User: The target is a carboxymuconolactone decarboxylase-like domain-containing protein from the Terrabacteria group.

Target sequence: MTTQAPERTLGAIAHGDAPVFEEIVQMHLDTLERSGLDERTYHLVRLAALVAVDSAPASYLMNLAAAQEAGLTAADAQGVTTAIAPIVGSARVVSAAGNVLRALGLDEILNENPE

Starting nanobody, numbered sequentially: QVQLQESGGGLVQPGGSLRLSCAASGFTELELVMSWVRQAPGEGREWVSSIVIILGVTFYAKSVKGRFTIARDNVKNTLYLLMDSLKSDDTAVYYCAKEALPNGEVVESWGQGTQVTVSS

This is the structural model for those sequences.
């Protein structure tokens, strides 16, 4: 089927439960408010964390969609990755790229690369 | 909405080099993956290279690995394809595209392309 909106394409929705997805969204909103960070900074910090913990594809979809809503640009995201790469290591960054590709349905690129 | 314009193509002899550019305007979206694809006369589109922009990780088709380099200039918001050791087989119209697949299928294309011709 189609991968349309982040709230309907996330792994939480794959468990077939809209109340679970609504709970995840509410937790995000509560965390942003309680963090005291502006929305842009909040999303930059979360992107860094997603890369550091090697997040699953669904987590990238949800968080990147929210980041785009908050006005993050590709330059912002690249800056975060550049800043953290010496800390998390290049292998973690490559793994994260694979997960972004899987989230977008572009995992055939991964099969072609080892050739 | 993002508009892409390719440039930098031309006529070059075998073994030569070219740098293609893809300038973006209206760049207000978070682009996740950008790609170069090419299409030779009478052929289908062929995926050449991709970059996962937010992470700076690059991927290449076997036919160009080691000869081509995809890169992005975050200051100018410009995508590049640096082509070295060009062969006659590289003759094609080159397009930059968003979310292109290895089989040459393009999810979205915003430019008219730029012609690269490799001949002696």

Reply: All structures and binding changes here are computational predictions, not observations.

User: With the start as the reference, what does swapping binder Ile54 to Leu do?

Reply: Ile54, in CDR2, rests against target Leu64 and Ala77, and its backbone hydrogen-bonds to Thr81. The candidate is predicted to bind worse, so the reference stays. It cannot be placed reliably, but since both residues are hydrophobic and equal in size, branching may matter.

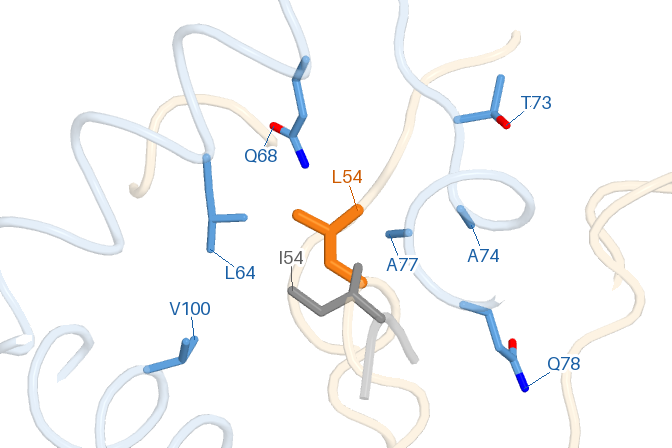
Ile54 to Leu, with the old side chain gray, the new one orange and target residues, including Leu64 and Ala77, blue. Dashes in these pictures mark polar contacts in a single prediction; the text goes by what most predictions agree on, which may be fewer bonds.

User: What about binder Pro102 to Leu?

Reply: This CDR3 proline touches target Glu108 and Ile109. The candidate is expected to be a much stronger binder and becomes the reference. Leu102 only grazes target Gln68, but binder Phe59, Leu101 and Val106 gain contacts with target Ala97, Leu64 and Leu104, respectively, while binder Leu32 leaves target Leu64. Removing the rigid proline probably lets the loop settle differently.

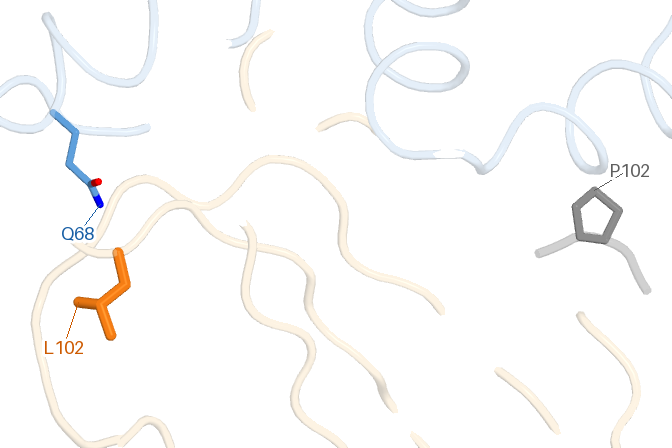
Pro102 to Leu near target Gln68, with the old binder overlaid on the new pose.

User: And binder Ile53 to Val?

Reply: Ile53, in CDR2, hydrogen-bonds through its backbone to target Gln78. With valine the nanobody is predicted to bind better, and the swap is kept. That bond persists, and the backbone of binder Thr28 gains one to target Gln68. The smaller side chain may help the neighboring loops seat.

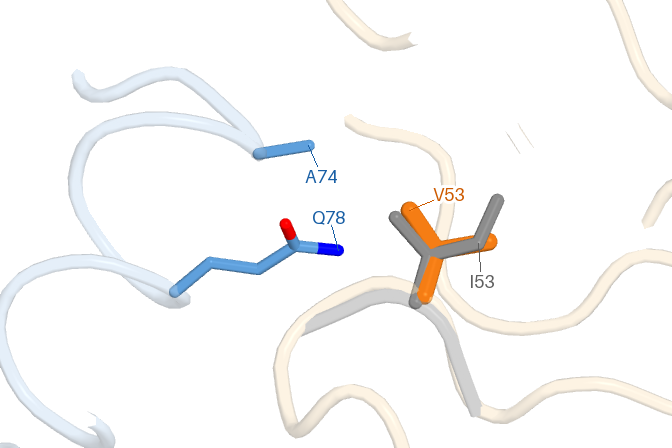
Ile53 to Val beside target Ala74 and Gln78.

User: How does binder Thr28 to Gly fare?

Reply: Thr28, in CDR1, makes that backbone bond to target Gln68. Predicted binding is about the same, so threonine stays. Glycine keeps the bond, suggesting that the side chain contributes little.

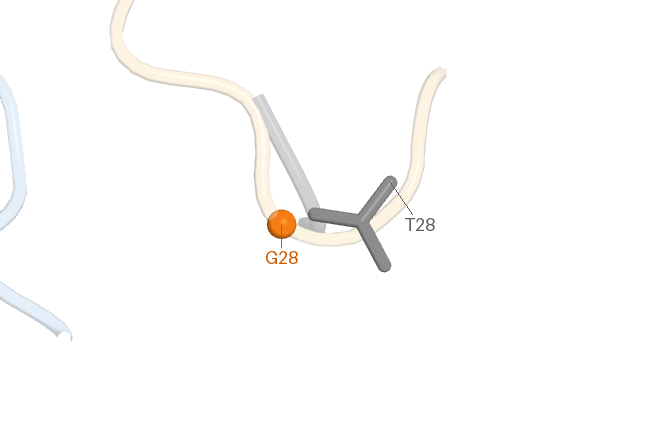
Thr28 to Gly, with no target residue close enough to draw.

User: What happens with binder Gly56 to Asn?

Reply: Gly56, in CDR2, has no lasting contact with the target. This candidate is predicted to bind about as well as the reference, which stands. Asn56 brushes target Gln78 and binder Ile54 picks up target Val100, apparently too little to matter.

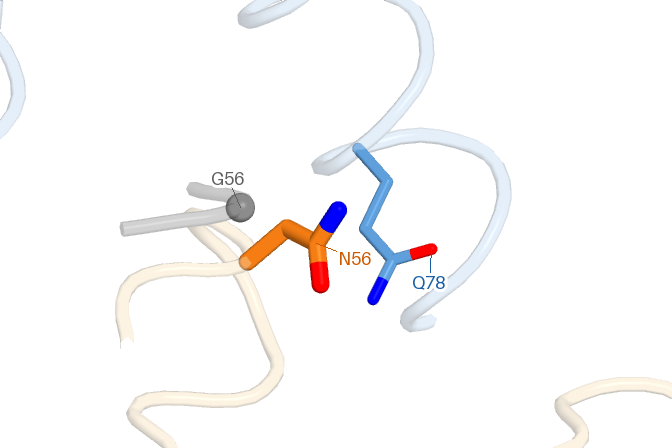
Gly56 to Asn next to target Gln78.

User: And binder Leu102 to Phe?

Reply: Leu102 only just reaches target Gln68. The candidate is expected to be neither a stronger nor a weaker binder, and leucine remains. The ring's contact is equally faint, and a backbone bond from binder Gly104 to target Glu69 is lost. This fits the idea that the earlier gain comes from removing proline.

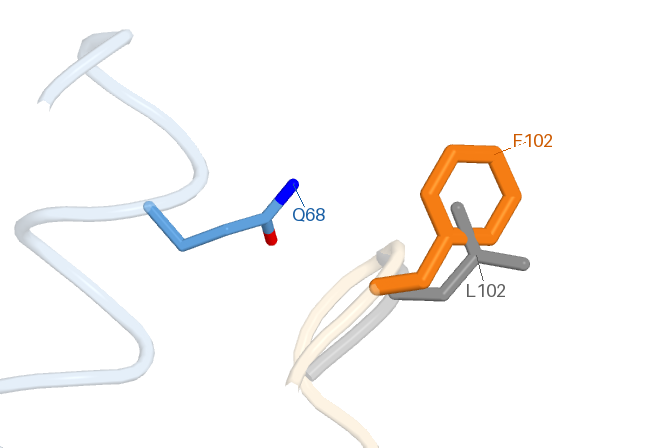
Leu102 to Phe near target Gln68.

User: What does binder Gly56 to Ile do?

Reply: The reference's glycine still makes no steady contact. This candidate is expected to be a stronger binder and takes over as the reference. Ile56 lies against target Gln78. A sizable nonpolar side chain can probably cover the glutamine's carbon stretch in a way that polar asparagine does not.

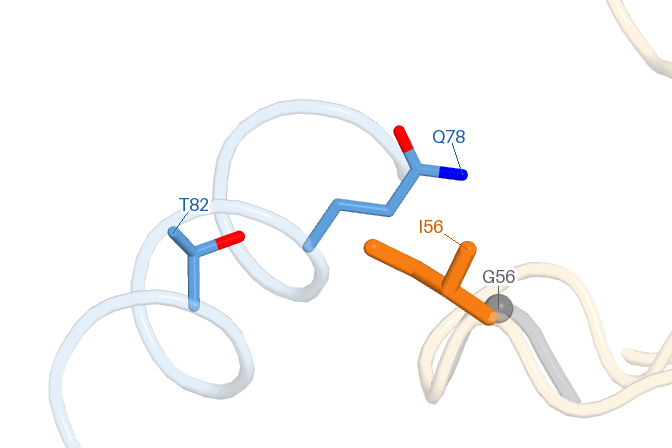
Gly56 to Ile beside target Gln78 and Thr82.

User: How about binder Ile54 to Pro?

Reply: Ile54 meets target Leu64 and Ala77 with its side chain and Thr81 with its backbone. The proline version is predicted to bind far worse and is dropped. No dependable pose emerges. Proline restricts the backbone and lacks an amide hydrogen, so it could upset both the packing and the hydrogen bond.

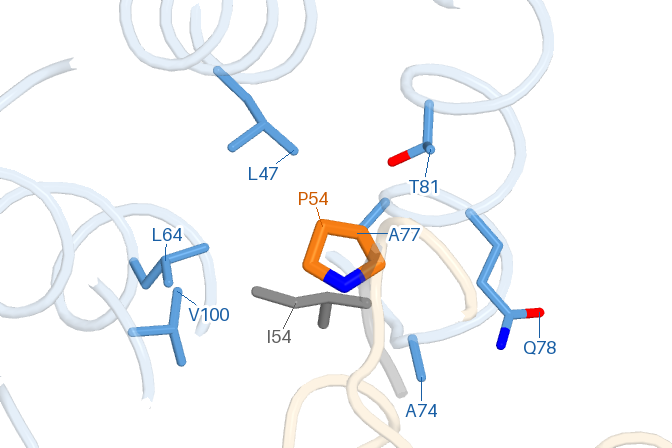
Ile54 to Pro, overlaid on the earlier pose near target Leu64, Ala77 and Thr81.

User: And binder Phe59 to Arg?

Reply: This CDR2 ring sits among target Ala97, Leu101, Ile109, Leu110 and Asn113. A much weaker binder is expected, so phenylalanine stays. Arg59 finds no stable partner, the nanobody shifts, and binder Trp47 and Val57 lose target Glu112 and Val94, respectively. This largely hydrophobic patch probably accommodates a charge poorly.

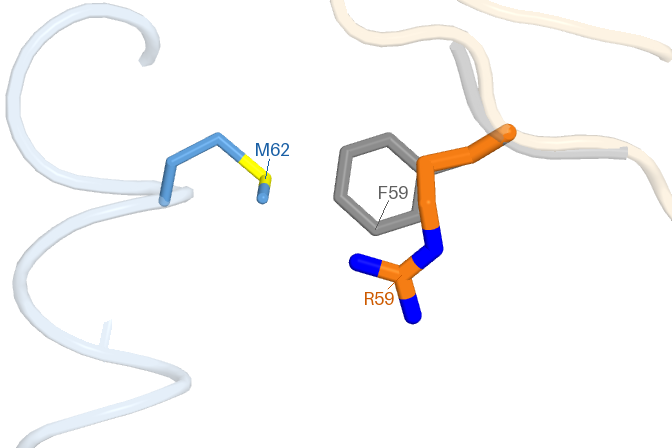
Phe59 to Arg near target Met62, with the old binder overlaid on the new pose.

User: What comes of binder Leu32 to Phe?

Reply: Leu32, in CDR1, touches target Leu104. The candidate is predicted to bind much worse and is set aside. Phe32 reaches both target Leu64 and Leu104, but binder Leu101 and Asn103 lose their hold on target Gln68. The ring may crowd CDR3, so an extra local contact can cost more elsewhere.

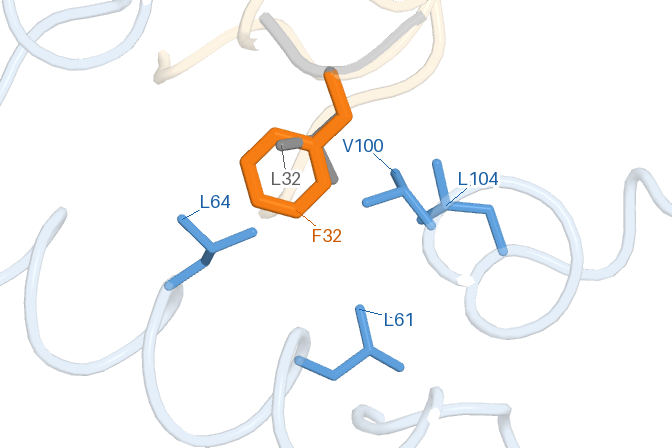
Leu32 to Phe among target Leu61, Leu64, Val100 and Leu104.

User: What about binder Gly104 to Tyr?

Reply: Gly104, in CDR3, makes a backbone hydrogen bond to target Gln68. Binding is predicted to be essentially unchanged, and the reference holds. Tyr104 instead lies on target Ala65, Ala66 and Glu69, perhaps an even trade of bond for packing.

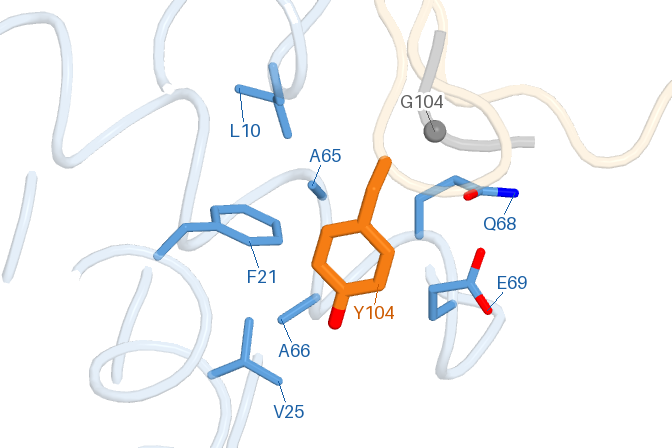
Gly104 to Tyr near target Ala65, Ala66, Gln68 and Glu69.

User: And binder Leu55 to Ile?

Reply: Leu55, in CDR2, nestles against target Thr81, Ala96 and Ala97. The result is expected to be a far weaker binder, so leucine is retained. Ile55 trades target Ala97 for Val93, while binder Thr28, Leu101 and Asn103 all lose target Gln68. Branching closer to the backbone may alter the fit enough to disturb the other loops.

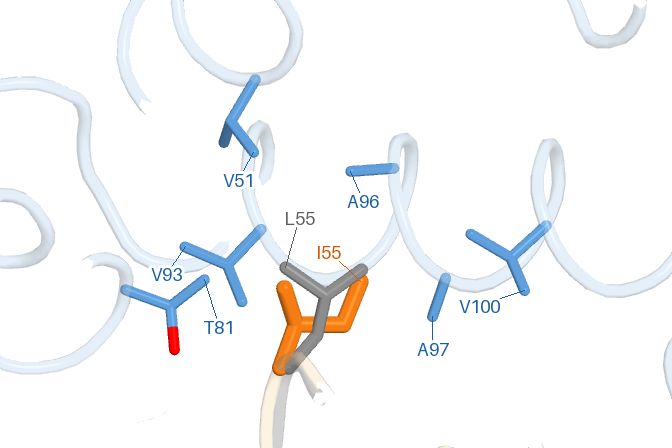
Leu55 to Ile among target Thr81, Val93, Ala96 and Ala97.

User: How does binder Ile54 to Thr compare?

Reply: Ile54 contacts target Leu64 and Ala77 and has its backbone bond to Thr81. This candidate is predicted to bind far worse and is not kept. Thr54 holds no steady contact, the pose moves, and binder Thr28 and Leu30 lose target Gln68, with Leu30 also leaving target Leu64. Threonine branches like isoleucine but is smaller and polar, so the site seems to need both shape and hydrophobic bulk.

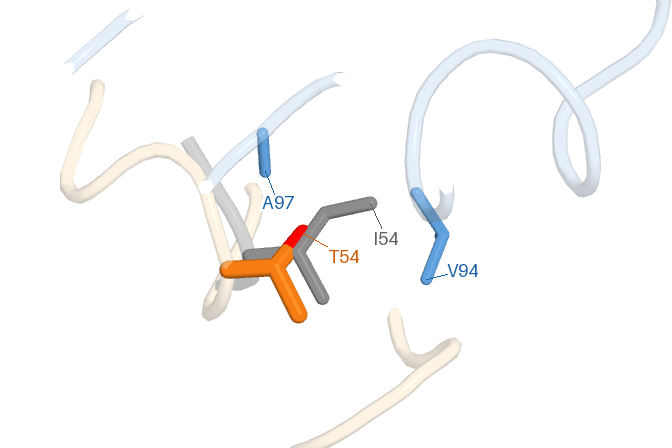
Ile54 to Thr near target Val94 and Ala97, with the old binder overlaid on the new pose.

User: What does binder Gly104 to Arg do?

Reply: The glycine offers its backbone bond to target Gln68. An equally strong binder is expected, more or less, so glycine stays. Arg104 touches target Ala65 and forms a salt bridge with Glu69. The cost of taking charges out of water may offset that attraction, and the position appears tolerant, as with tyrosine.

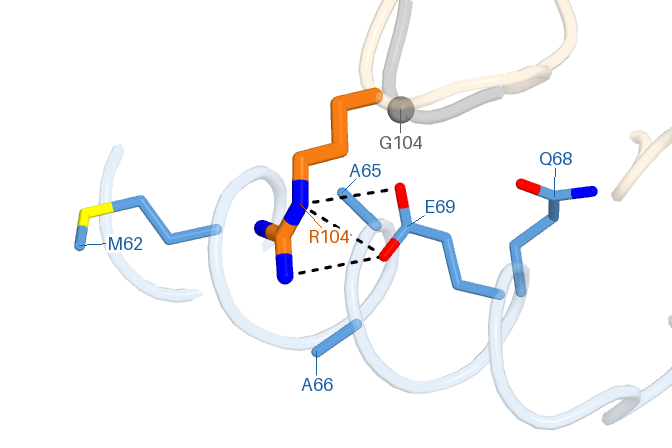
Gly104 to Arg beside target Ala65, Gln68 and Glu69.

User: And binder Ile56 to Leu?

Reply: Ile56 leans on target Gln78. The candidate is predicted to bind similarly, leaving the reference in place. Leu56 makes the same contact, so nonpolar bulk seems to matter more here than branching.

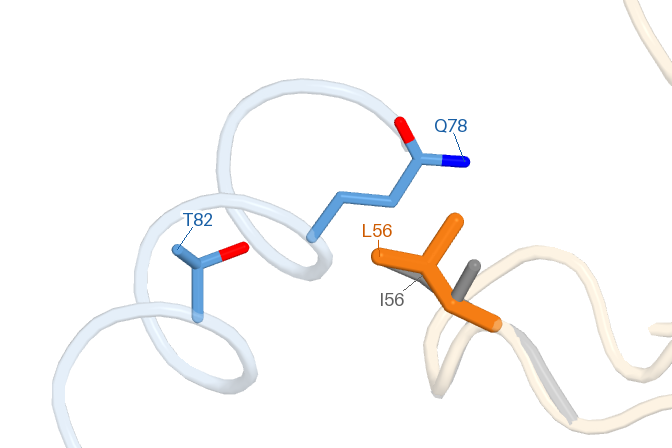
Ile56 to Leu near target Gln78 and Thr82.

User: What happens with binder Leu101 to Gly?

Reply: This CDR3 leucine covers target Leu64, Ala65 and Gln68. Without it the nanobody is expected to be a much weaker binder, and the swap is discarded. Gly101 has no lasting contact. Among other rearrangements, binder Leu102 moves onto target Leu64, while binder Leu30 and Val33 lose target Leu64 and Leu104, respectively. The original leucine probably anchors CDR3 on this helix.

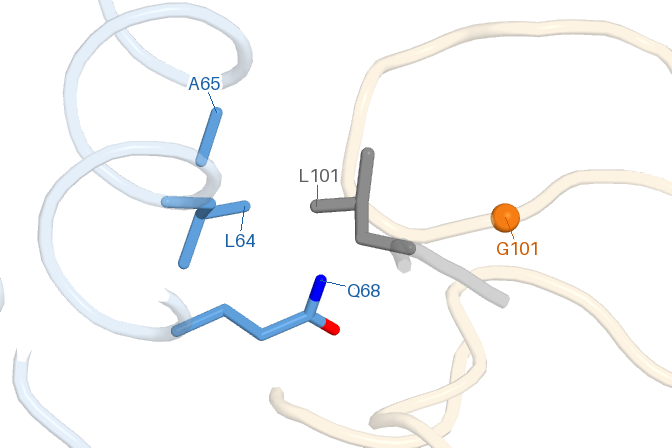
Leu101 to Gly opposite target Leu64, Ala65 and Gln68.

User: How about binder Ser50 to Trp?

Reply: Ser50, in CDR2, lightly touches target Ile109. The candidate is predicted to bind worse, so serine remains. Trp50 presses against target Ile109, but the binder's framework Trp47 loses both that residue and target Glu112. The new ring seems to displace an existing contact.

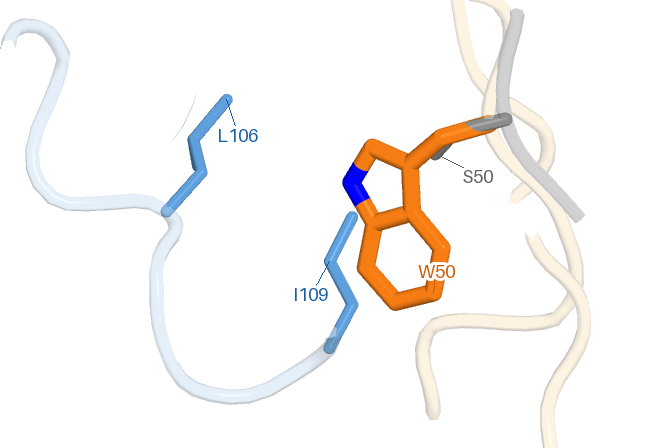
Ser50 to Trp beside target Leu106 and Ile109.

User: And binder Glu99 to His?

Reply: Glu99, in CDR3, rests on target Leu106. Histidine is expected to give a far weaker binder and is not adopted. It keeps that contact, and binder Leu32 and Gly104 even gain interactions. However, binder Leu101 loses target Leu64, and binder Thr28 and Asn103 lose their bonds to target Gln68. The ring or the lost charge may reshape CDR3.

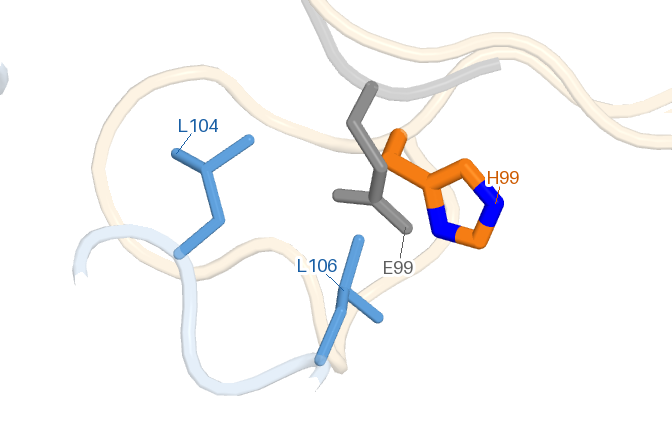
Glu99 to His near target Leu104 and Leu106.

User: What about binder Leu32 to Asp?

Reply: Leu32 sits against target Leu104. The candidate is predicted to bind much worse, and the reference is unchanged. Asp32 makes no stable contact. Binder Leu30 gains target Ala67, but binder Thr28, Leu55 and Leu101 lose target Gln68, Thr81 and Leu64, respectively. A charge probably suits this leucine-rich surface poorly, and the phenylalanine result suggests that size matters too.

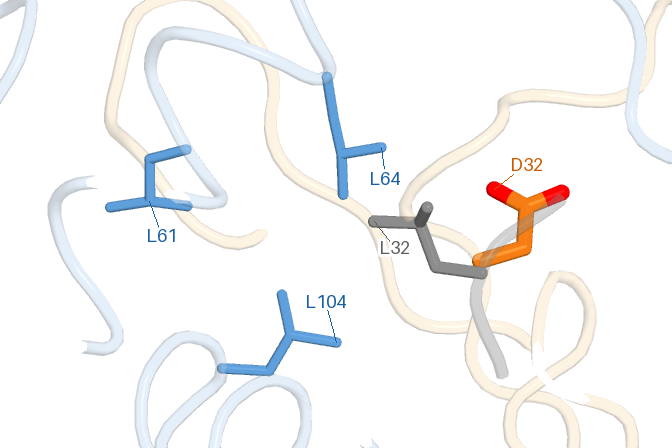
Leu32 to Asp among target Leu61, Leu64 and Leu104.

User: Which candidate comes out best overall?

Reply: The one combining Pro102 to Leu, Ile53 to Val and Gly56 to Ile. It is predicted to bind far better than the start, with a confidently modelled interface.

Final sequence: QVQLQESGGGLVQPGGSLRLSCAASGFTELELVMSWVRQAPGEGREWVSSIVVILIVTFYAKSVKGRFTIARDNVKNTLYLLMDSLKSDDTAVYYCAKEALLNGEVVESWGQGTQVTVSS

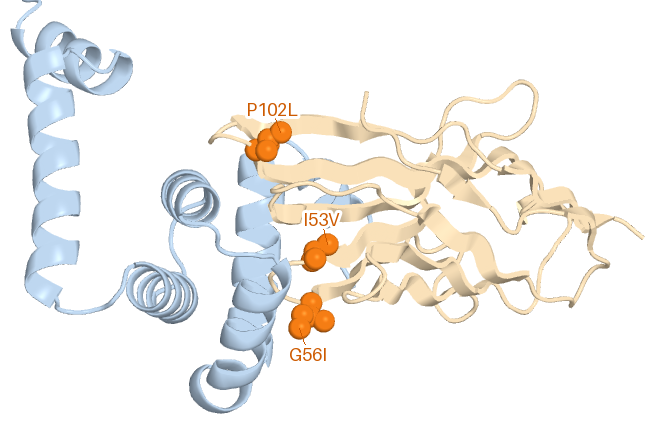
The final complex, with the target pale blue, the binder pale orange and side chains that differ from the start as orange spheres.

User: What does this target want from a binder?

Reply: The predictions favor closely fitted hydrophobic side chains against its helices. In CDR2, that means Ile54 on target Leu64 and Ala77, Leu55 on target Thr81, Ala96 and Ala97, and the Phe59 ring in the patch around target Leu101 and Ile109. They also favor leucines at binder positions 32 and 101, glutamate at 99, valine over isoleucine at 53, isoleucine or leucine at 56, and leucine or phenylalanine over proline at 102. Binder positions 28 and 104 tolerate the swaps tried.

The changes to avoid, by these predictions, are charge at binder positions 32 and 59, large rings at 32 and 50, altered branching at 54 and 55, proline or threonine at 54, and removing the side chain at 101. Many candidates predicted to bind much worse also lose backbone hydrogen bonds to target Gln68, so a new contact is best judged alongside what it disturbs.